A nanobody against the strand and helix of a sulfur carrier protein

The surface that this nanobody covers on its target, a sulfur carrier protein, consists of a strand near the amino terminus, the loop that follows it and one side of a helix. It offers backbone groups for hydrogen bonding, several aliphatic side chains and a glutamate.

The target sequence is: MSTISVNGKNLQTTHQTVQLVINELGLSQGRYAVEVDGELTPKSELAQLRIVEGMNIEVVQAVGGG

The starting nanobody sequence is: QVQLVESGGGLVQPGGSLRLSCAASGFIFDKDAMNWVRQPPGKGLEWVSGISGTGSLLTYADSVEGRFTIIRDNDKKMVYLQMTSLKTEDTAVYYCAREVNPGRFGSGGGLDVEGQGTQVTVSS

Numbering runs sequentially along each chain and follows no antibody convention. All structures and effects on binding described here are computed, not measured.

At the start, Ser52 and Thr54 of the binder hydrogen bond to Glu24 on the target helix. Binder residues Ser56 to Tyr60 run along the target's loop and strand, with Leu57 reaching across to the helix, where the binder's Phe105 also meets target Leu25. Each round makes substitutions in the running best, initially this design.

The first round makes L57F, and the predicted interaction loses strength against the running best. Leu57 lies among Thr13, His15, Val21, Glu24 and Leu25 of the target, where strand, loop and helix come together. The phenylalanine variant cannot be placed on the target with confidence. Since both side chains are hydrophobic, the likely difficulty is the size and flat shape of the ring.

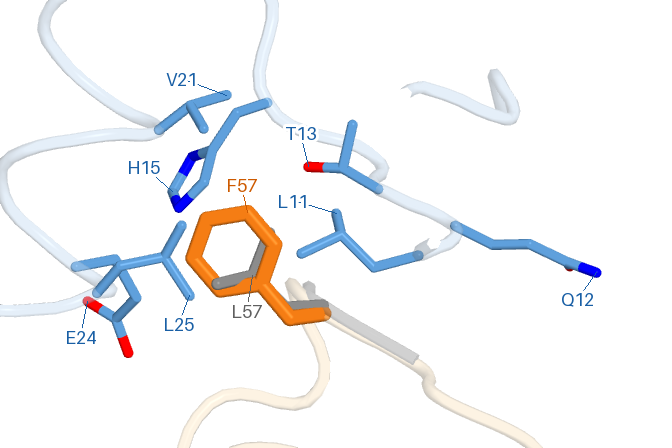
L57F is shown near target Thr13, His15, Val21, Glu24 and Leu25, with the old side chain gray, the new one orange and target residues blue. In every panel, a dashed line is a polar contact in that particular model; the text counts only contacts that most of the models share.

The T54K variant of round two is predicted to bind less avidly than the running best. Thr54 rests against target Glu24 and hydrogen bonds to it through backbone and side chain, whereas lysine yields no reliable bound structure. A positive charge might seem a natural partner for glutamate, but the long chain probably cannot reproduce the close approach of a hydroxyl.

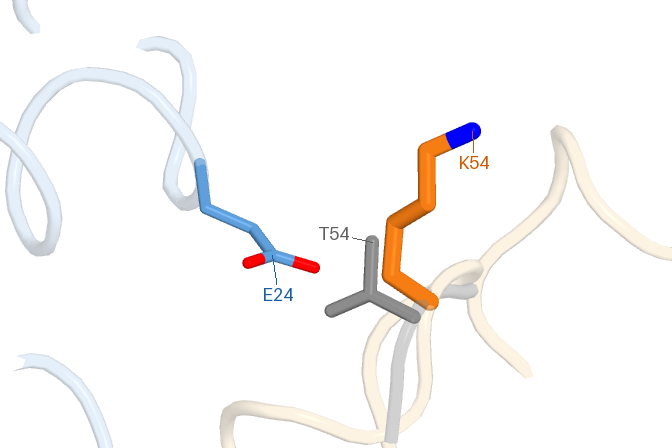
T54K is shown beside target Glu24.

Round three combines T54S/S56A/L58I, which greatly improves predicted binding and becomes the running best. Ser54 keeps the hydrogen bonds to target Glu24 without threonine's packing. Ala56 gives up a side-chain hydrogen bond to target Thr14 but retains the backbone bonds to Thr13 and Thr14 and the contact with His15. Ile58 preserves the backbone pairing with target Gln12 while shedding leucine's packing against Met1 and Gln12, and the binder's Thr59 loses touch with target Lys9.

These losses do not explain the gain, and no single substitution can be credited. One possibility is that isoleucine, which favors extended backbones, steadies the pairing with the target strand.

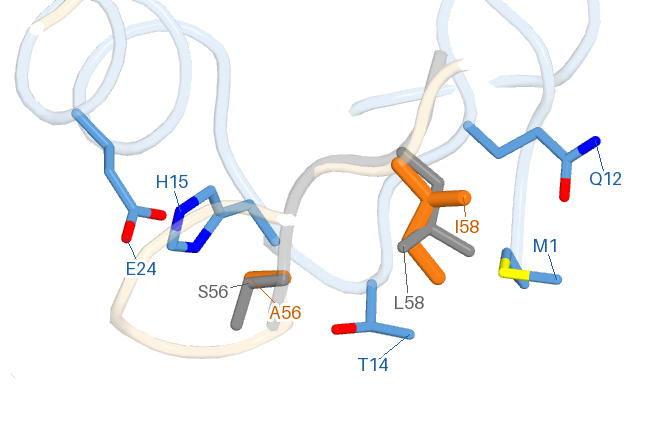
S56A and L58I are shown with target Met1, Gln12, Thr14, His15 and Glu24.

With D30S, in round four, the modelled interaction keeps the strength of the running best. Neither aspartate nor serine makes a lasting contact with the target here, so the charge appears to matter little. The substitution is not carried forward.

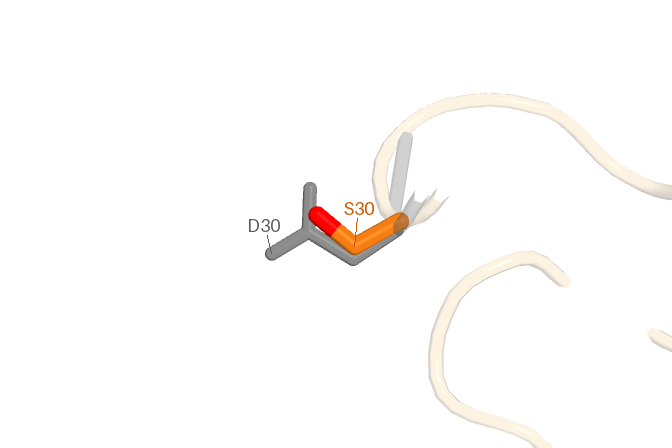
D30S is shown, with no target residue close enough to be drawn.

Round five makes L57F/I58T/G103F, a variant expected to bind far less avidly than the running best. Beforehand, Leu57 sits against target His15 and the helix, Ile58 pairs with target Gln12, and Gly103 grazes target Leu25. Afterward, no dependable arrangement emerges. Phe57 is a reasonable suspect given the first round, although the other substitutions may contribute.

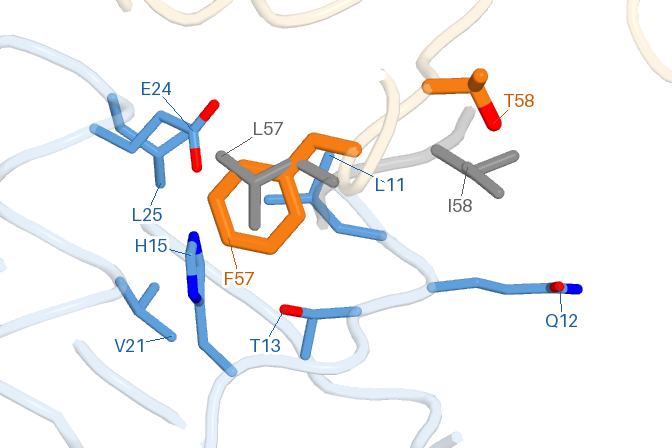
L57F and I58T are shown near target Gln12, His15, Val21, Glu24 and Leu25.

In round six, S52H/L57D/I58L sharply reduces predicted binding. The substitutions affect the hydrogen bond from Ser52 to target Glu24, the packing of Leu57 and the residue that pairs with target Gln12, and the binder's position becomes uncertain. Aspartate would bring a negative charge into a largely nonpolar site beside the target's glutamate, while histidine may crowd the space that serine fills. These effects cannot be separated here.

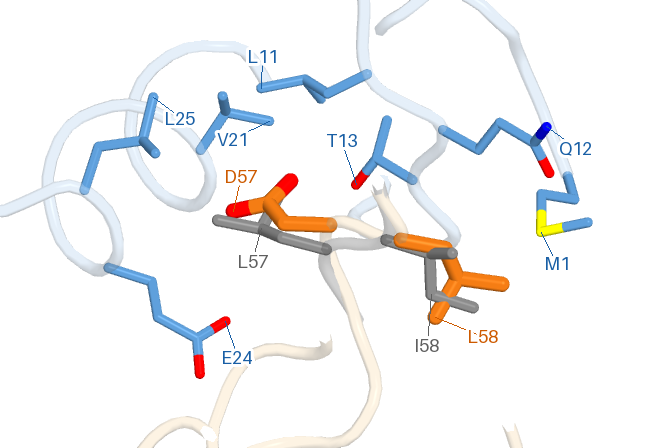
L57D and I58L are laid onto the earlier design's pose, near target Met1, Gln12, Val21, Glu24 and Leu25.

Round seven introduces S54V/A56G/I58T, and the computed interaction loses much of its strength against the running best. The earlier bonds to target Glu24, Thr13, Thr14 and Gln12 give way to a complex too uncertain to interpret. Valine lacks serine's hydroxyl, glycine loosens the backbone, and threonine is more polar than isoleucine. Any of these could contribute to the loss.

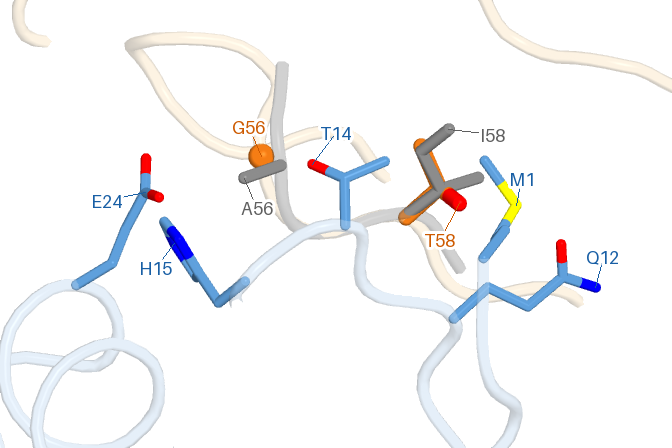
A56G and I58T are shown with target Met1, Gln12, Thr14, His15 and Glu24.

Round eight applies L57F alone to the current running best, and the variant is predicted to bind far less avidly. Leucine's fit against target His15, Val21, Glu24 and Leu25 again has no credible counterpart with phenylalanine. A loss in two backgrounds suggests that this site suits a branched aliphatic group better than an aromatic ring.

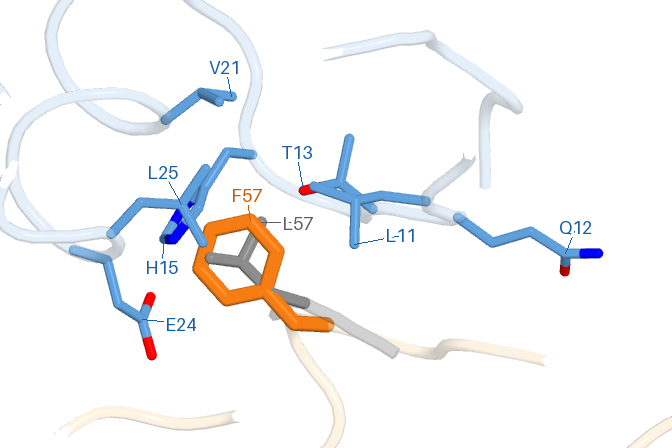
L57F is shown among target Leu11, Gln12, Thr13, His15, Val21, Glu24 and Leu25.

In round nine, S54A/T59S/G103V does essentially nothing to predicted binding. Ala54 loses the hydrogen bonds to target Glu24 and only brushes it, and the binder's Ser52 stops packing against that residue. Ser59 exchanges contact with target Leu11 for a hydrogen bond to the backbone of Asn10. Val103 forms a backbone-to-backbone bond with target Leu25 and rests on Gly26, while the binder's Pro102 and Phe105 gain contacts with target Leu25 and Leu11, respectively. Gains in one region plausibly offset losses in another, and the running best is unchanged.

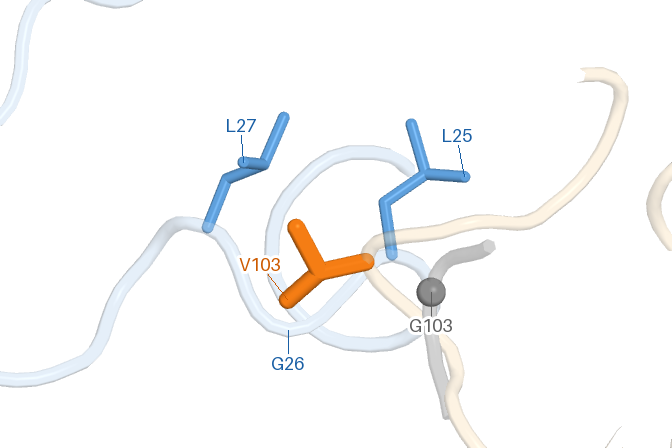
G103V is shown with target Leu25, Gly26 and Leu27.

With S54R, in round ten, the modelled interaction is much weaker than that of the running best. Ser54 holds target Glu24 at short range, and with arginine the binder finds no well-defined placement. Together with the earlier lysine, this suggests that opposite charge cannot make up for excess length at this position.

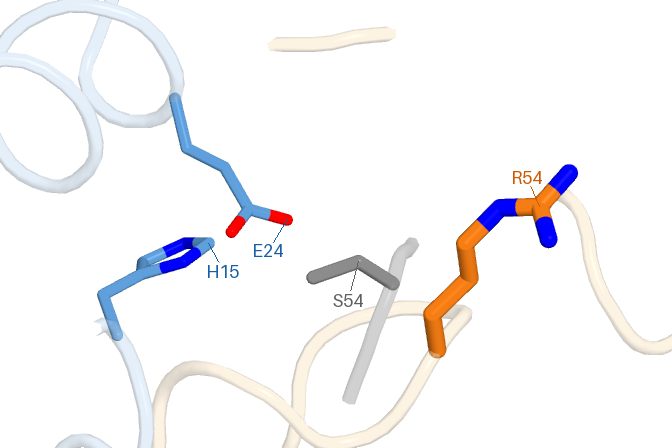
S54R is shown with target His15 and Glu24.

The S54N variant of round eleven is expected to bind far less avidly than the running best. Serine's bonds to target Glu24 are replaced by no trustworthy set of contacts. Asparagine can donate hydrogen bonds too, so polarity alone seems insufficient. Its amide is probably too bulky, or presents its donor in an unsuitable direction.

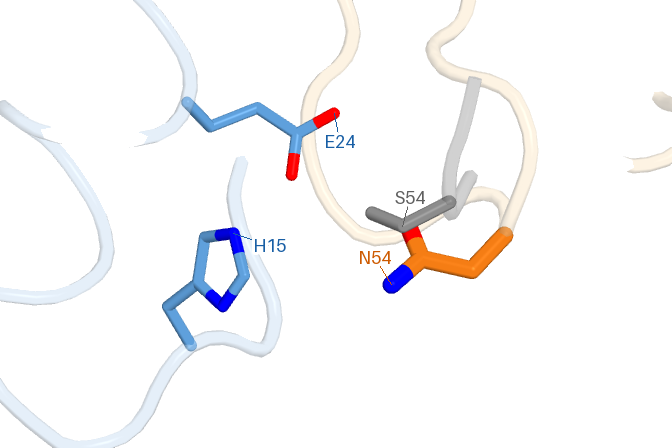
S54N is shown with target His15 and Glu24.

Round twelve joins S54V/L57F/I58T, and computed binding falls steeply relative to the running best. The original residues engage target Glu24, the neighboring hydrophobic site and the Gln12 backbone, whereas the variant has no settled binding geometry. Because L57F alone produces a large loss, the result says little about Val54 or Thr58.

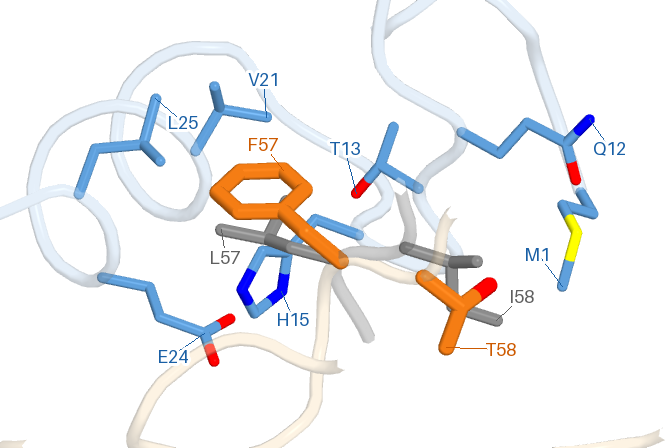
L57F and I58T are shown near target Met1, Gln12, His15, Val21 and Leu25.

Round thirteen makes S52V, and the predicted interaction loses strength against the running best. Valine still lies against target Glu24 but cannot supply serine's hydrogen bond, and the backbone bond from the binder's Ser54 to that glutamate disappears as well. The Ser52 hydroxyl thus appears both to bind the glutamate and to help align it with the neighboring binder backbone.

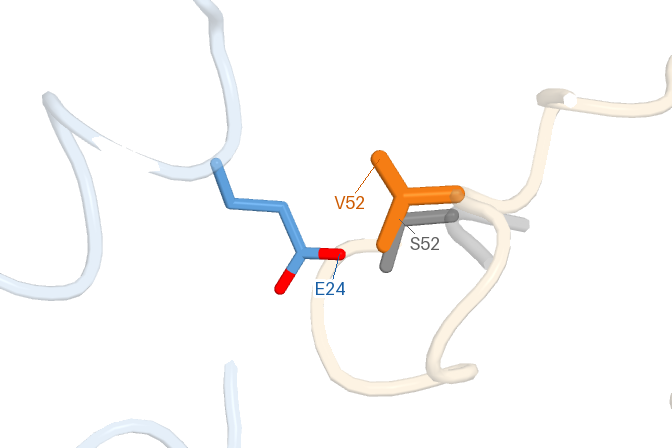
S52V is shown beside target Glu24.

The D112E variant of round fourteen is predicted to bind more avidly than the running best, and takes its place. The substitution keeps the negative charge and adds a methylene group. Neither residue is in steady contact with the target, so the interface contacts leave this gain unexplained.

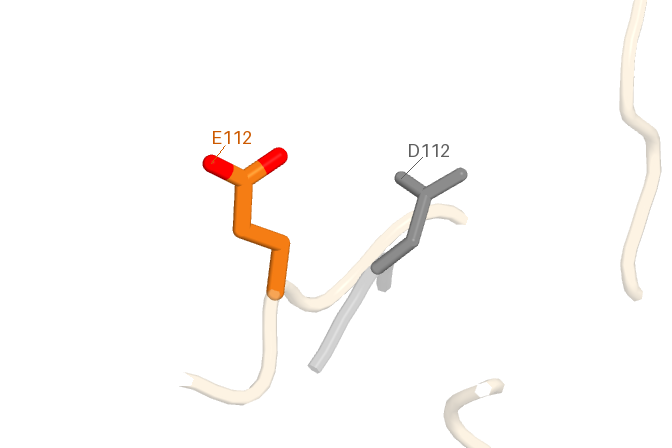
D112E is shown, with no target residue near enough to be drawn.

In round fifteen, G103K improves predicted binding and is carried into the running best. Glycine only skims target Leu25, whereas lysine lies against Gly26, just beyond the helix. No salt bridge appears, so added packing is the simpler inference. Valine reaches the same target residue in round nine, where accompanying losses may mask a benefit, and phenylalanine is tried here only alongside the damaging L57F.

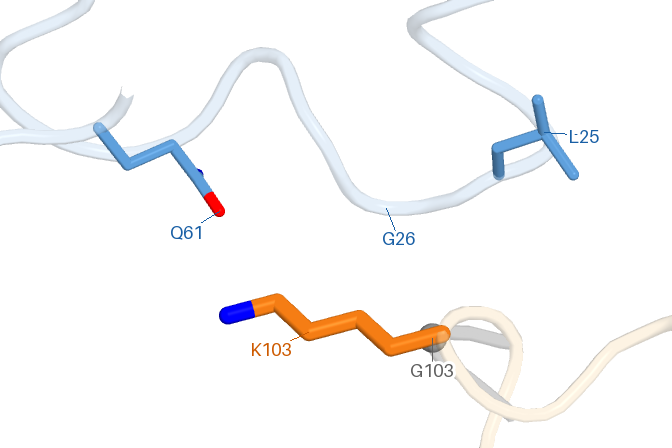
G103K is shown with target Leu25, Gly26 and Gln61.

With S52N, in round sixteen, the modelled interaction loses a great deal of strength against the running best. Serine touches and hydrogen bonds to target Glu24, while the asparagine variant cannot be positioned reliably. As at binder position 54, an amide seems a poor replacement for a compact hydroxyl.

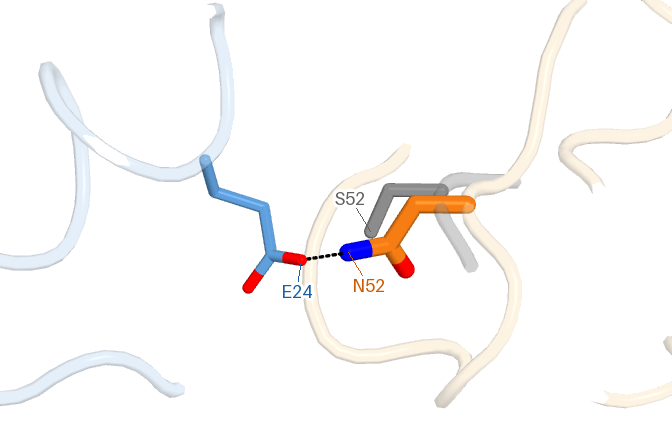
S52N is shown beside target Glu24.

The best design overall carries T54S/S56A/L58I/G103K/D112E. Its interface is modelled with confidence, and it is predicted to bind far better than the starting nanobody.

Its sequence is: QVQLVESGGGLVQPGGSLRLSCAASGFIFDKDAMNWVRQPPGKGLEWVSGISGSGALITYADSVEGRFTIIRDNDKKMVYLQMTSLKTEDTAVYYCAREVNPKRFGSGGGLEVEGQGTQVTVSS

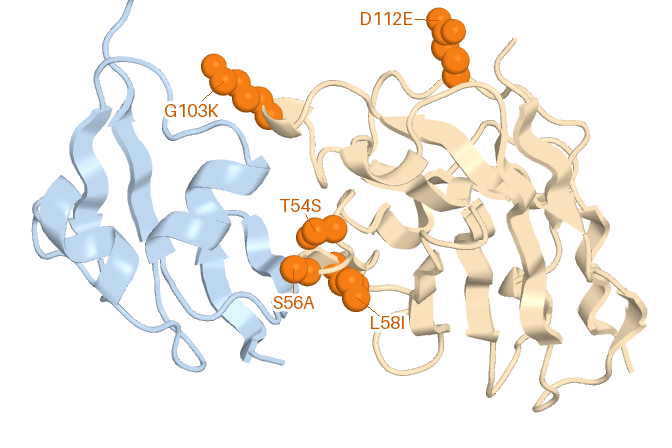
The whole final complex is shown with the target pale blue, the binder pale orange and the side chains that differ from the start as orange spheres.

Against this target, the predictions favor small hydroxyl-bearing residues around Glu24, with serine at binder positions 52 and 54. They favor leucine at binder position 57, fitted against target His15, Val21, Glu24 and Leu25. On either side, the binder's Ala56 and Ile58 bond through their backbones to the target from Gln12 to Thr14, although their advantage is established only jointly with Ser54. Binder Thr59 and Tyr60 cover target Leu11 and Gln12, while Pro102, Lys103 and Phe105 cover the end of the target helix at Leu25 and Gly26. Lysine is preferred to glycine at binder position 103, and glutamate to aspartate at 112, the latter for no evident structural reason.

The predictions disfavor phenylalanine at binder position 57, valine or asparagine at 52, and lysine, arginine or asparagine at 54, however attractive a positive charge beside the target's glutamate may look. They favor keeping this center compact and its backbone bonds intact, with added bulk placed at the rim, beyond the end of the helix.